Designing a minibinder for magnesium-dependent phosphatase-1

How can a small helical protein hold on to a surface where oily and charged groups lie side by side? This site on magnesium-dependent phosphatase-1 from Thermofilaceae mixes aromatic rings and prolines with acidic and basic side chains, many of them in loops. A binder has to cover the nonpolar parts without stranding a charge away from water. Nothing here was measured: the structures and outcomes all come from computer prediction.

The target sequence: MKLLILDLDRTLWSHPDISSTSPPYRRVSEDAVTDSHGNTIRLNPCARELLALAKSKGLLLAVASWNNPEQALAALEALGLKEYFDLIVVEPHPFKEEMIKRILASLELAPEDAIFVDDNTAICERVKNALQGLRVLNVGSDVRDLCDVKALLEQKQL

The 66-residue starting binder: MVSIDDLKELFLEVYEKLKDEGDDADFDEEKFEEFGFSKEDFVEIVKESRKTGKYPFELYYKKLQQ

Folding the sequences together gives this model.
């Protein structure tokens, strides 16, 4: 395994739609920012630890997100997480299989080299069907949260 | 008030059906009315989003204000 691809909303952070929030973002704790209207965007448990572990193991990191690029990129930057990612794809449509195909092509990797993590069951199913050999972990189904993903990575069971 | 999660799932259904079935896609129209607009309105939002690159929720909220 060479690449970990992450969703954002309800996966990396608990907020359901970063695009509904209004930059600028202000850091309020290690794992949380607020937008200009006081909405809190908080990282899910083990999110930062998972990214650090992936980097320590020499994995590439990418984002595949259905959102406006402005809000998603600004929130990642305010949380200090943008620098973890080798590639960030944020587009205003839900077709993650198209985003992941481009990520794999850009990094010159095959589906078998990557794992995709997302909370949305329908999106996970579409991605599985489109990309044979890609491992997909549906948060809330295949794993409970990112702490489980981190544990699997620590045990090299991915 | 419409939840963000419910709106996301509705838009996902529209995106998927239009891609898989085209303009002849069949929807449960009663479901759309809970969100304030017809099925045709949501289809138009998705098509405008694809044409312009604007996020579909942005187009939805703009339409609510009119």
């Amino acid at each position: 395994m060479k690449l970990l691809i992450l969703d954002l909303d309800r996966t990396l952070w608990s907020h359901p739609d970063i695009s509904s929030t209004s930059p600028p973002y202000r850091r309020v704790s290690e794992d949380a920012v607020t937008d200009s209207h006081g909405n809190t965007i908080r990282l899910n448990p083990c999110a930062r630890e998972l990214l650090a572990l992936a980097k320590s193991k020499g994995l590439l990191l990418a984002v595949a997100s259905w959102n406006n690029p402005e809000q998603a990129l600004a929130a990642l930057e305010a949380l200090g997480l943008k620098e973890y990612f080798d590639l960030i794809v944020v587009e205003p449509h839900p077709f993650k299989e198209e985003m992941i195909k481009r990520i794999l092509a850009s990094l010159e990797l095959a589906p078998e080299d990557a794992i995709f993590v997302d909370d949305n069951t329908a999106i996970c199913e579409r991605v599985k069907n489109a990309l044979q050999g890609l491992r997909v972990l549906n948060v809330g189904s295949d794993v409970r949260d990112l702490c489980d993903v981190k544990a699997l990575l620590e045990q090299k069971q991915l | 008030m419409v939840s963000i999660d419910d709106l996301k799932e509705l838009f996902l259904e529209v995106y998927e059906k239009l891609k898989d079935e085209g303009d002849d896609a069949d929807f449960d129209e009663e479901k759309f009315e809970e969100f304030g607009f017809s099925k045709e309105d949501f289809v138009e939002i998705v098509k405008e989003s694809r044409k312009t690159g604007k996020y579909p929720f942005e187009l939805y909220y703009k339409k609510l204000q009119q």

The binder's first helix runs past the target's Pro16, Trp66, Phe95 and Arg126, while the binder's loop residue Tyr55 and the start of its fourth helix settle around the target's Asp17 and Trp66. At each step, a script mutates the reference, meaning the best binder so far, and the variant is compared with it.

1. Would D20E with F57W help or hurt the interaction with the target? Hurt, and badly, the prediction says. In the reference, Asp20 in the first helix forms a salt bridge with the target's Arg126, and Phe57 in the fourth rests against the target's Asp17 and Trp66. Both replacements are larger, but the variant cannot be placed reliably, so there are no new contacts to explain the loss. Neither mutation is kept.

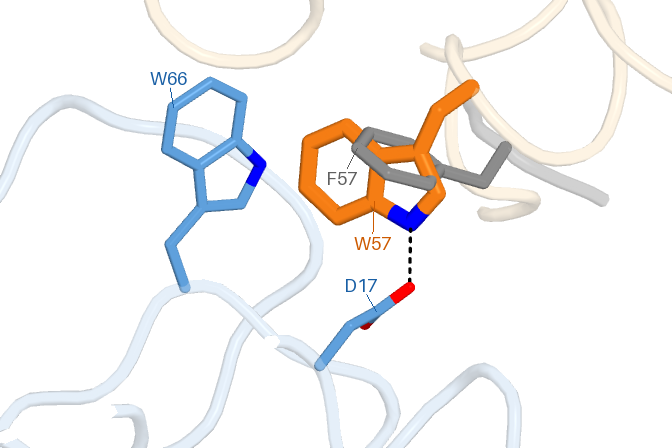
F57W near the target's Asp17 and Trp66, with the old side chain gray, the new one orange and target residues blue. Throughout, dashed lines are the polar contacts of just the one model drawn; only those that persist from model to model count as bonds in the text.

2. What do Y55F and P56S do to binding? They are predicted to impair it severely. Tyr55 hydrogen-bonds to the target's Asp17 and lies against its Ser19, Trp66, Asn67, Asn68 and Pro92. Phenylalanine, lacking the hydroxyl, lets go of Asp17 and Ser19. Ser56 makes its own bond to Asp17 but gives up the proline's contact with Trp66. Either change could be responsible, and both are dropped.

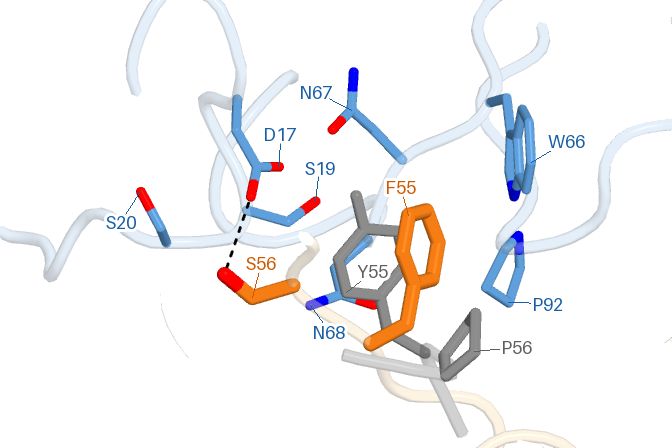
Y55F and P56S with the target's Asp17, Ser19, Trp66 and Pro92.

3. Is the D5N variant worse at binding than the reference? No, it is predicted to be better. In the first helix, Asp5's salt bridge with the target's Arg10 gives way to simple contact by Asn5. The binder's Lys8 leaves the target's Pro16 backbone and gains bonds to its Asp17 and Trp66 backbone, while the binder's Arg50 reaches the target's Phe95. Removing the charge may let the helix sit more comfortably. This variant becomes the reference.

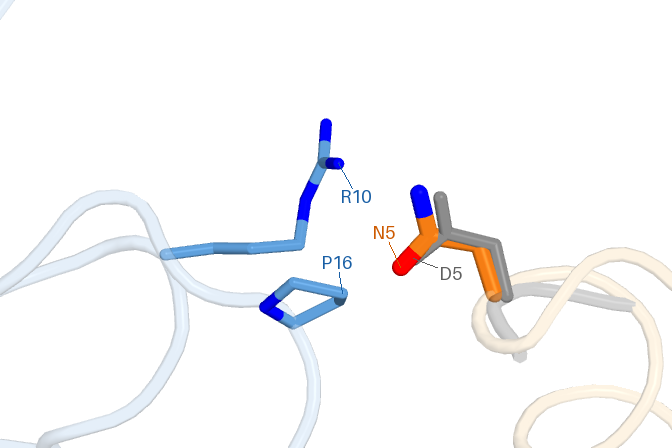
D5N beside the target's Arg10 and Pro16.

4. Does Y61R raise binding? It doesn't; it lowers the predicted binding. Tyr61, in the fourth helix, has no lasting contact with the target. Arginine reaches the target's Asp17 and forms a salt bridge, but the binder's Phe57 loses its contact with that residue. The new ion pair may not repay the packing it disturbs, so tyrosine stays.

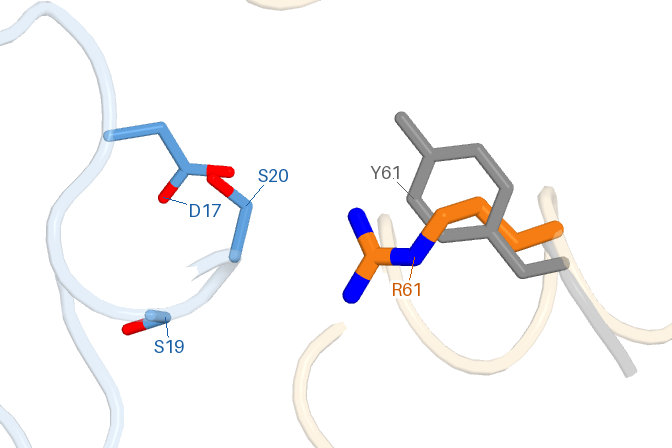
Y61R near the target's Asp17, Ser19 and Ser20.

5. What's the verdict on D20E with Y55T? Unfavourable, with much weaker predicted binding. Glu20 keeps its charge yet fails to hold the target's Arg126. Thr55 still meets the target's Asn67, Asn68 and Pro92, but loses Asp17, Ser19 and Trp66, presumably because it is too short. With two separate patches disrupted, the blame cannot be divided. The reference stands.

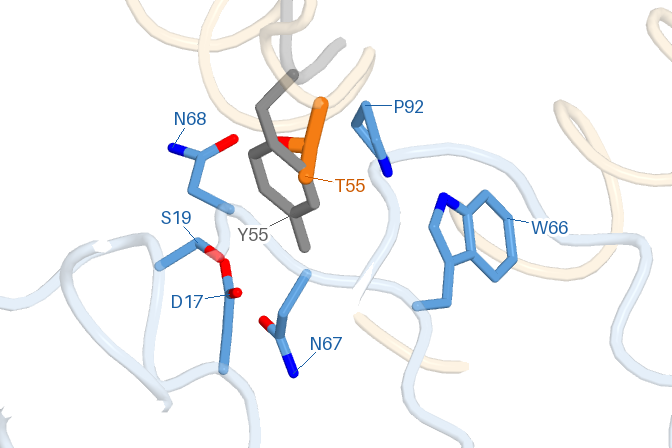
Y55T with the target's Asp17, Trp66, Asn68 and Pro92.

6. Would I4Q with L12K help or hurt? The model expects them to hurt a great deal. Both put polar side chains at nonpolar positions in the first helix. Ile4 lies against the target's Pro16 and Asp17, whereas glutamine only grazes Asp17 and Ser20. Lys12 keeps leucine's neighbours, the target's Trp66, Pro94 and Ile123, but a charge is probably costly in such oily company. Both are discarded.

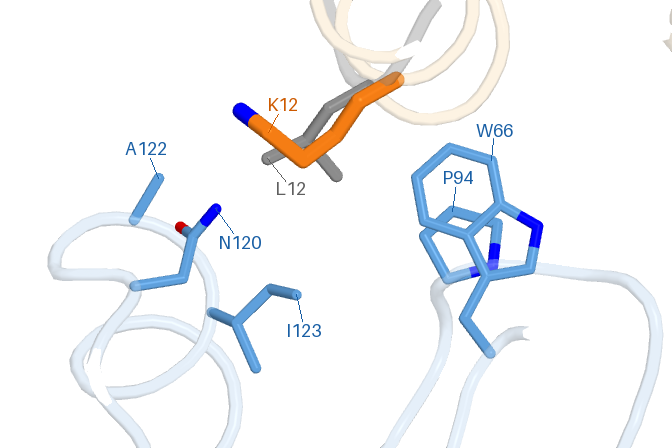
L12K among the target's Trp66, Pro94 and Ile123.

7. What do I4F and E58Q do to binding? In the prediction, they enhance it. Phe4 covers the target's Pro16 and Asp17 as isoleucine did, and a flat ring may suit the proline better. In the fourth helix, Glu58 only brushed the target's Asn68, and Gln58 makes no persistent contact here. The binder's Pro56 and Phe57 gain packing on the target's Trp66, and Pro56 on its Pro92 too, although the binder's Lys8 loses its polar bonds. The pair shares the credit and enters the reference.

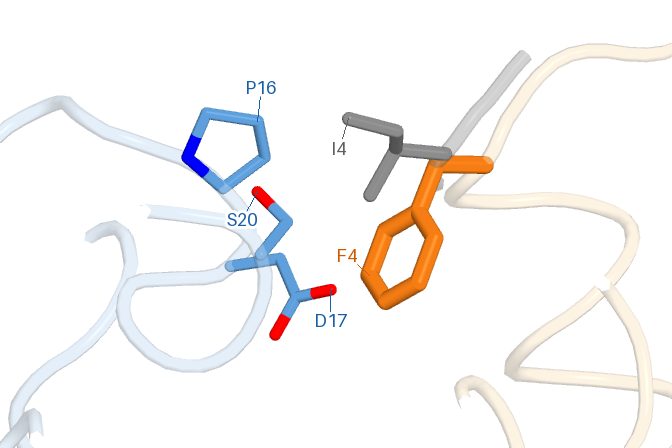
I4F beside the target's Pro16 and Asp17.

8. Is the variant with K19R and D20W worse at binding than the reference? Yes, it is predicted to be far worse. Arg19, in the first helix, preserves lysine's contact with the target's Phe95 and its salt bridges to Glu97 and Glu98. Trp20 abandons the target's Arg126 and finds no stable partner. That lost charge pair is the likelier cause, though it is not tested alone. Neither mutation goes forward.

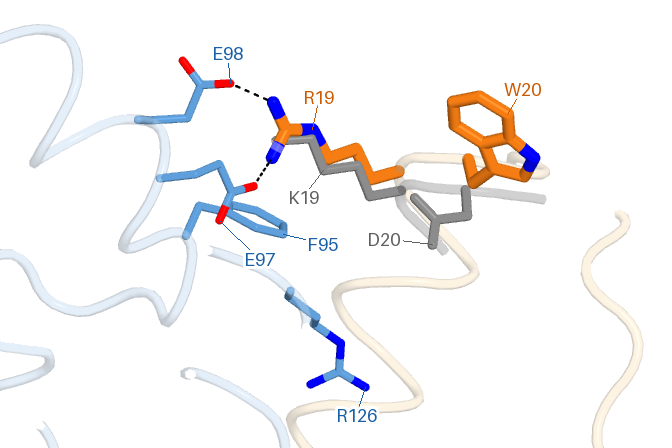
K19R and D20W facing the target's Phe95, Glu97, Glu98 and Arg126.

9. Do G53L and Y55T raise binding? They don't; predicted binding falls sharply. In the binder's loop, Leu53 presses against the target's Pro92, which glycine hardly reached. Thr55, however, again loses the target's Asp17, Ser19 and Trp66. Extra packing nearby apparently cannot replace the tyrosine, and removing a glycine may also strain the loop. The reference is unchanged.

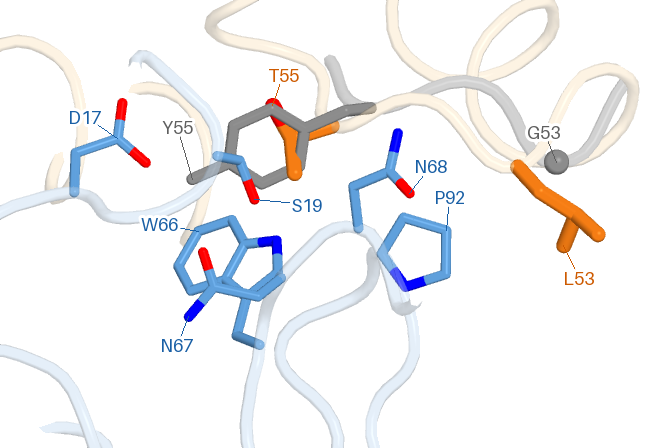
G53L and Y55T with the target's Asp17, Trp66 and Pro92.

10. What's the verdict on L12I with Y15F? Favourable: predicted binding improves. In the first helix, Ile12 keeps the target's Ile123 and trades its Pro94 for Trp66. Phe15 stays on the target's His93, Pro94 and Phe95, giving up tyrosine's contact with Trp66 and its hydrogen bond to the Pro92 backbone. The binder's Arg50 gains packing on the target's Phe95 and a salt bridge with its Glu98. The pair may simply fit this nonpolar patch more snugly, and both join the reference.

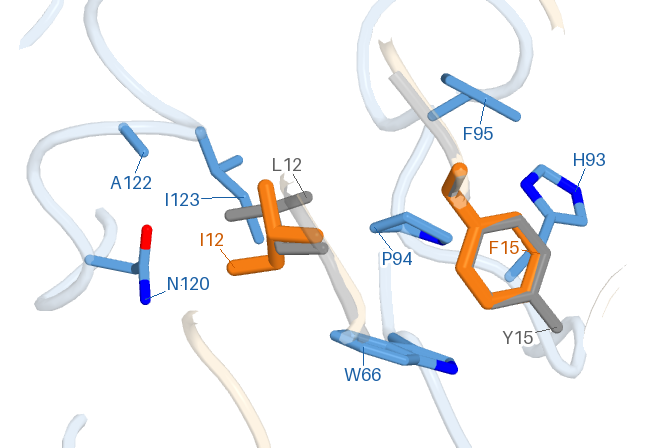
L12I and Y15F against the target's Trp66, His93, Pro94, Phe95 and Ile123.

11. Would F4R help or hurt the interaction? Hurt, by a wide predicted margin. Arg4 forms a salt bridge with the target's Asp17 but no longer covers its Pro16. Since this mutation comes alone, it suggests that nonpolar cover for the proline is worth more here than a complementary charge. Phe4 stays.

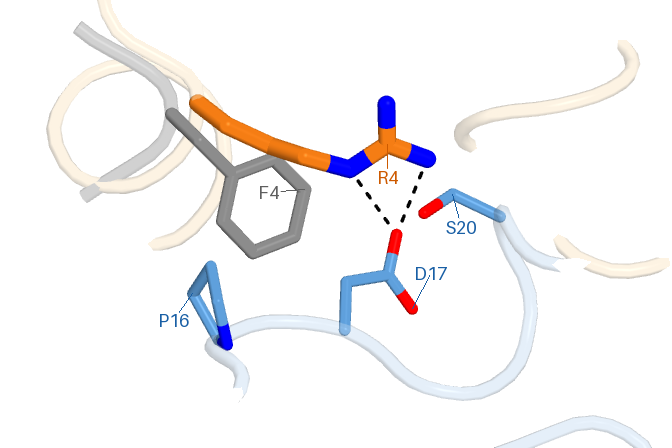
F4R beside the target's Pro16 and Asp17.

12. What does K54R do to binding? It leaves predicted binding about the same. Lysine and arginine at this loop position both merely skim the target's Pro92, so exchanging one positive side chain for another probably gives the target little to notice. The reference keeps Lys54.

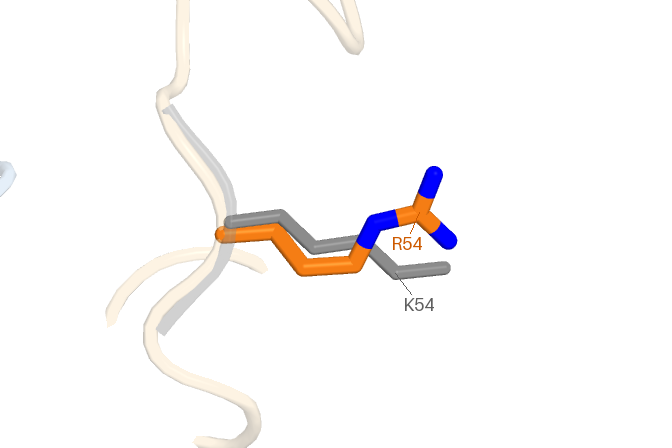
K54R, with no target residue near enough to be drawn.

13. Is the variant with K8R and F11W worse at binding than the reference? Yes, much worse in the model. Both positions lie in the first helix. Lys8 rests on the target's Trp66, whereas Arg8 leaves it to pair with the target's Asp119, coming close to the like-charged Arg10. Trp11 leans on Trp66 more fully than phenylalanine did. Repulsion, crowding or both may explain the loss, and the pair is set aside.

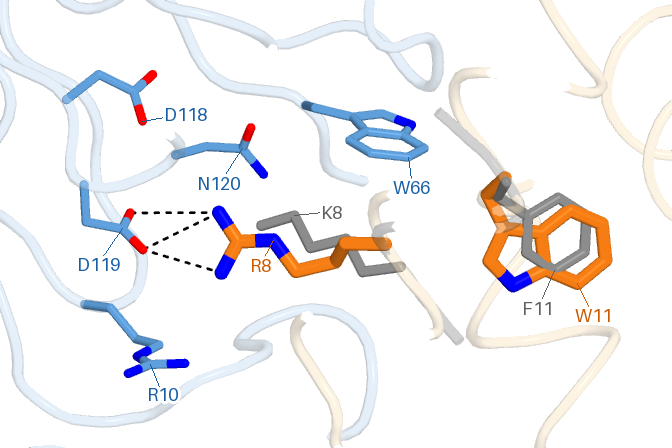
K8R and F11W with the target's Arg10, Trp66 and Asp119.

14. Does F15M raise binding? It doesn't; the prediction has it lower. Methionine touches the same target residues as phenylalanine, His93, Pro94 and Phe95. Yet the binder's Arg50 loses the target's Phe95 and Glu98, and the binder's Pro56 loses the target's Pro92. A rigid ring may brace this region better than a flexible chain, and Phe15 remains.

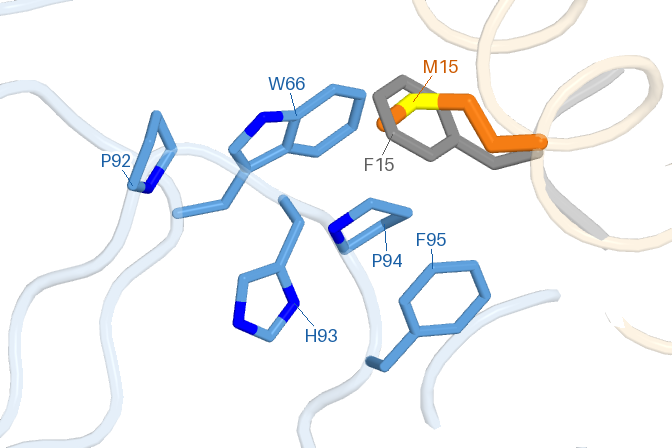
F15M against the target's His93, Pro94 and Phe95.

15. What's the verdict on P56L? Unfavourable, with a large drop in predicted binding. Pro56, at the start of the fourth helix, touches the target's Trp66 and Pro92. Leucine retains only Trp66, and the binder's Arg50 again comes away from the target. Proline probably supplies both a compact shape and a fixed backbone next to the binder's Tyr55. It is retained.

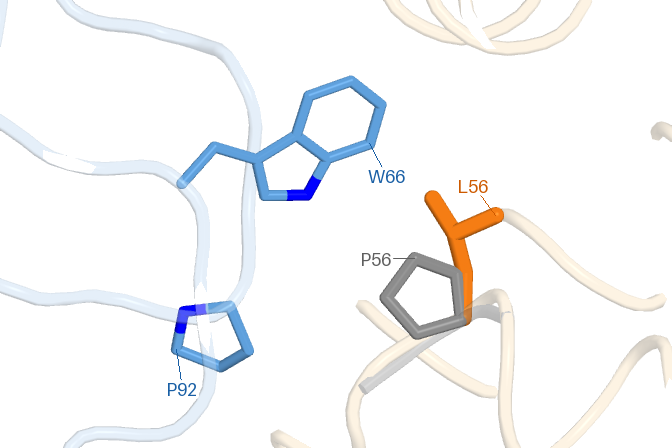
P56L with the target's Trp66 and Pro92.

16. Would F4I with Q58M help or hurt? Hurt, according to the prediction. Restored Ile4 meets the target's Pro16 and Asp17, just as phenylalanine does. In the current reference, Gln58 hydrogen-bonds to the target's Asn68, a bond that methionine does not keep. The loss could reflect the missing ring, the missing amide or both. Neither mutation is adopted.

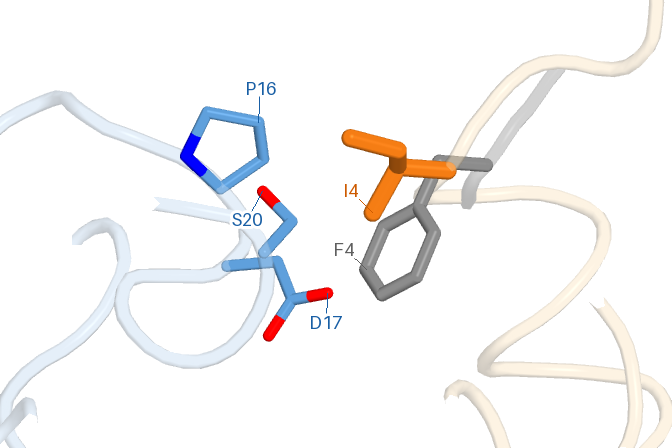
F4I beside the target's Pro16 and Asp17.

17. What do F11I and I12Y do to binding? They leave it essentially unchanged in the model. Ile11 settles against the target's Trp66, and Tyr12 adds the target's Pro94 and Ala122 to the neighbours isoleucine had. Meanwhile, the binder's Glu9 loses its hydrogen bond to the target's Asn120, and the binder's Arg50 its salt bridge to the target's Glu98. Gains and losses may cancel, and the reference holds.

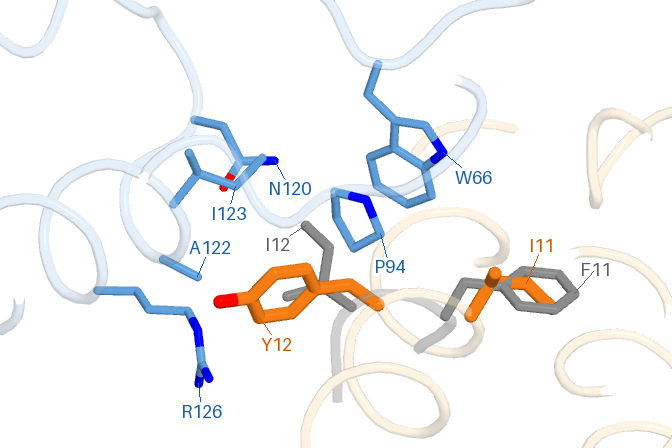
F11I and I12Y with the target's Trp66, Pro94, Ala122 and Ile123.

The best design overall is the one from step 10, carrying I4F, D5N, L12I, Y15F and E58Q. It is predicted to bind far better than the starting binder, and its interface is modelled with confidence.

Its sequence: MVSFNDLKELFIEVFEKLKDEGDDADFDEEKFEEFGFSKEDFVEIVKESRKTGKYPFQLYYKKLQQ

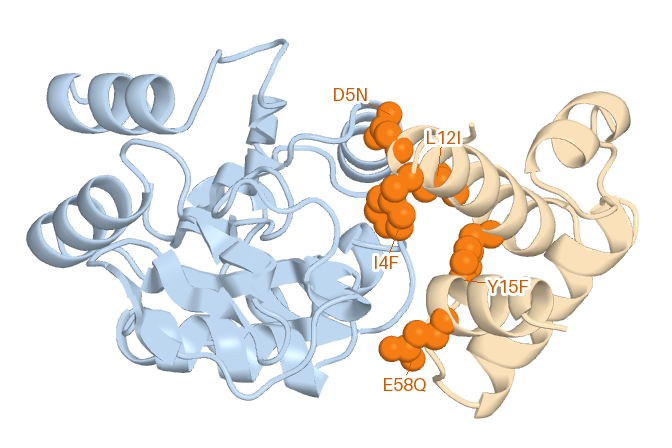
The whole final complex, with the target pale blue, the binder pale orange and the side chains that differ from the start as orange spheres.

So what does this target want? The predictions favor a first helix with a largely nonpolar face: phenylalanine at binder position 4 over the target's Pro16, an uncharged, hydrophobic side chain at 12 against its Trp66 and Ile123, and an aromatic ring at 15 along its His93 to Phe95. The binder's Lys8, Pro56 and Phe57 also gather around the target's Trp66, and the proline seems particularly important. The binder's Tyr55 offers both a ring for Trp66 and a hydroxyl for the target's Asp17; every variant replacing it fares far worse, though each carries a second mutation.

Around this core, the predictions favor neutral asparagine over aspartate at binder position 5. They also support keeping the binder's Asp20 opposite the target's Arg126 and its Gln58 by the target's Asn68, with the same caution about paired mutations. The binder's Lys19 and Arg50 meet the target's Phe95 and Glu98 in the best design, while position 54 accepts lysine or arginine. Above all, the predictions argue against putting a charge on the nonpolar face, or giving up close packing to gain a salt bridge.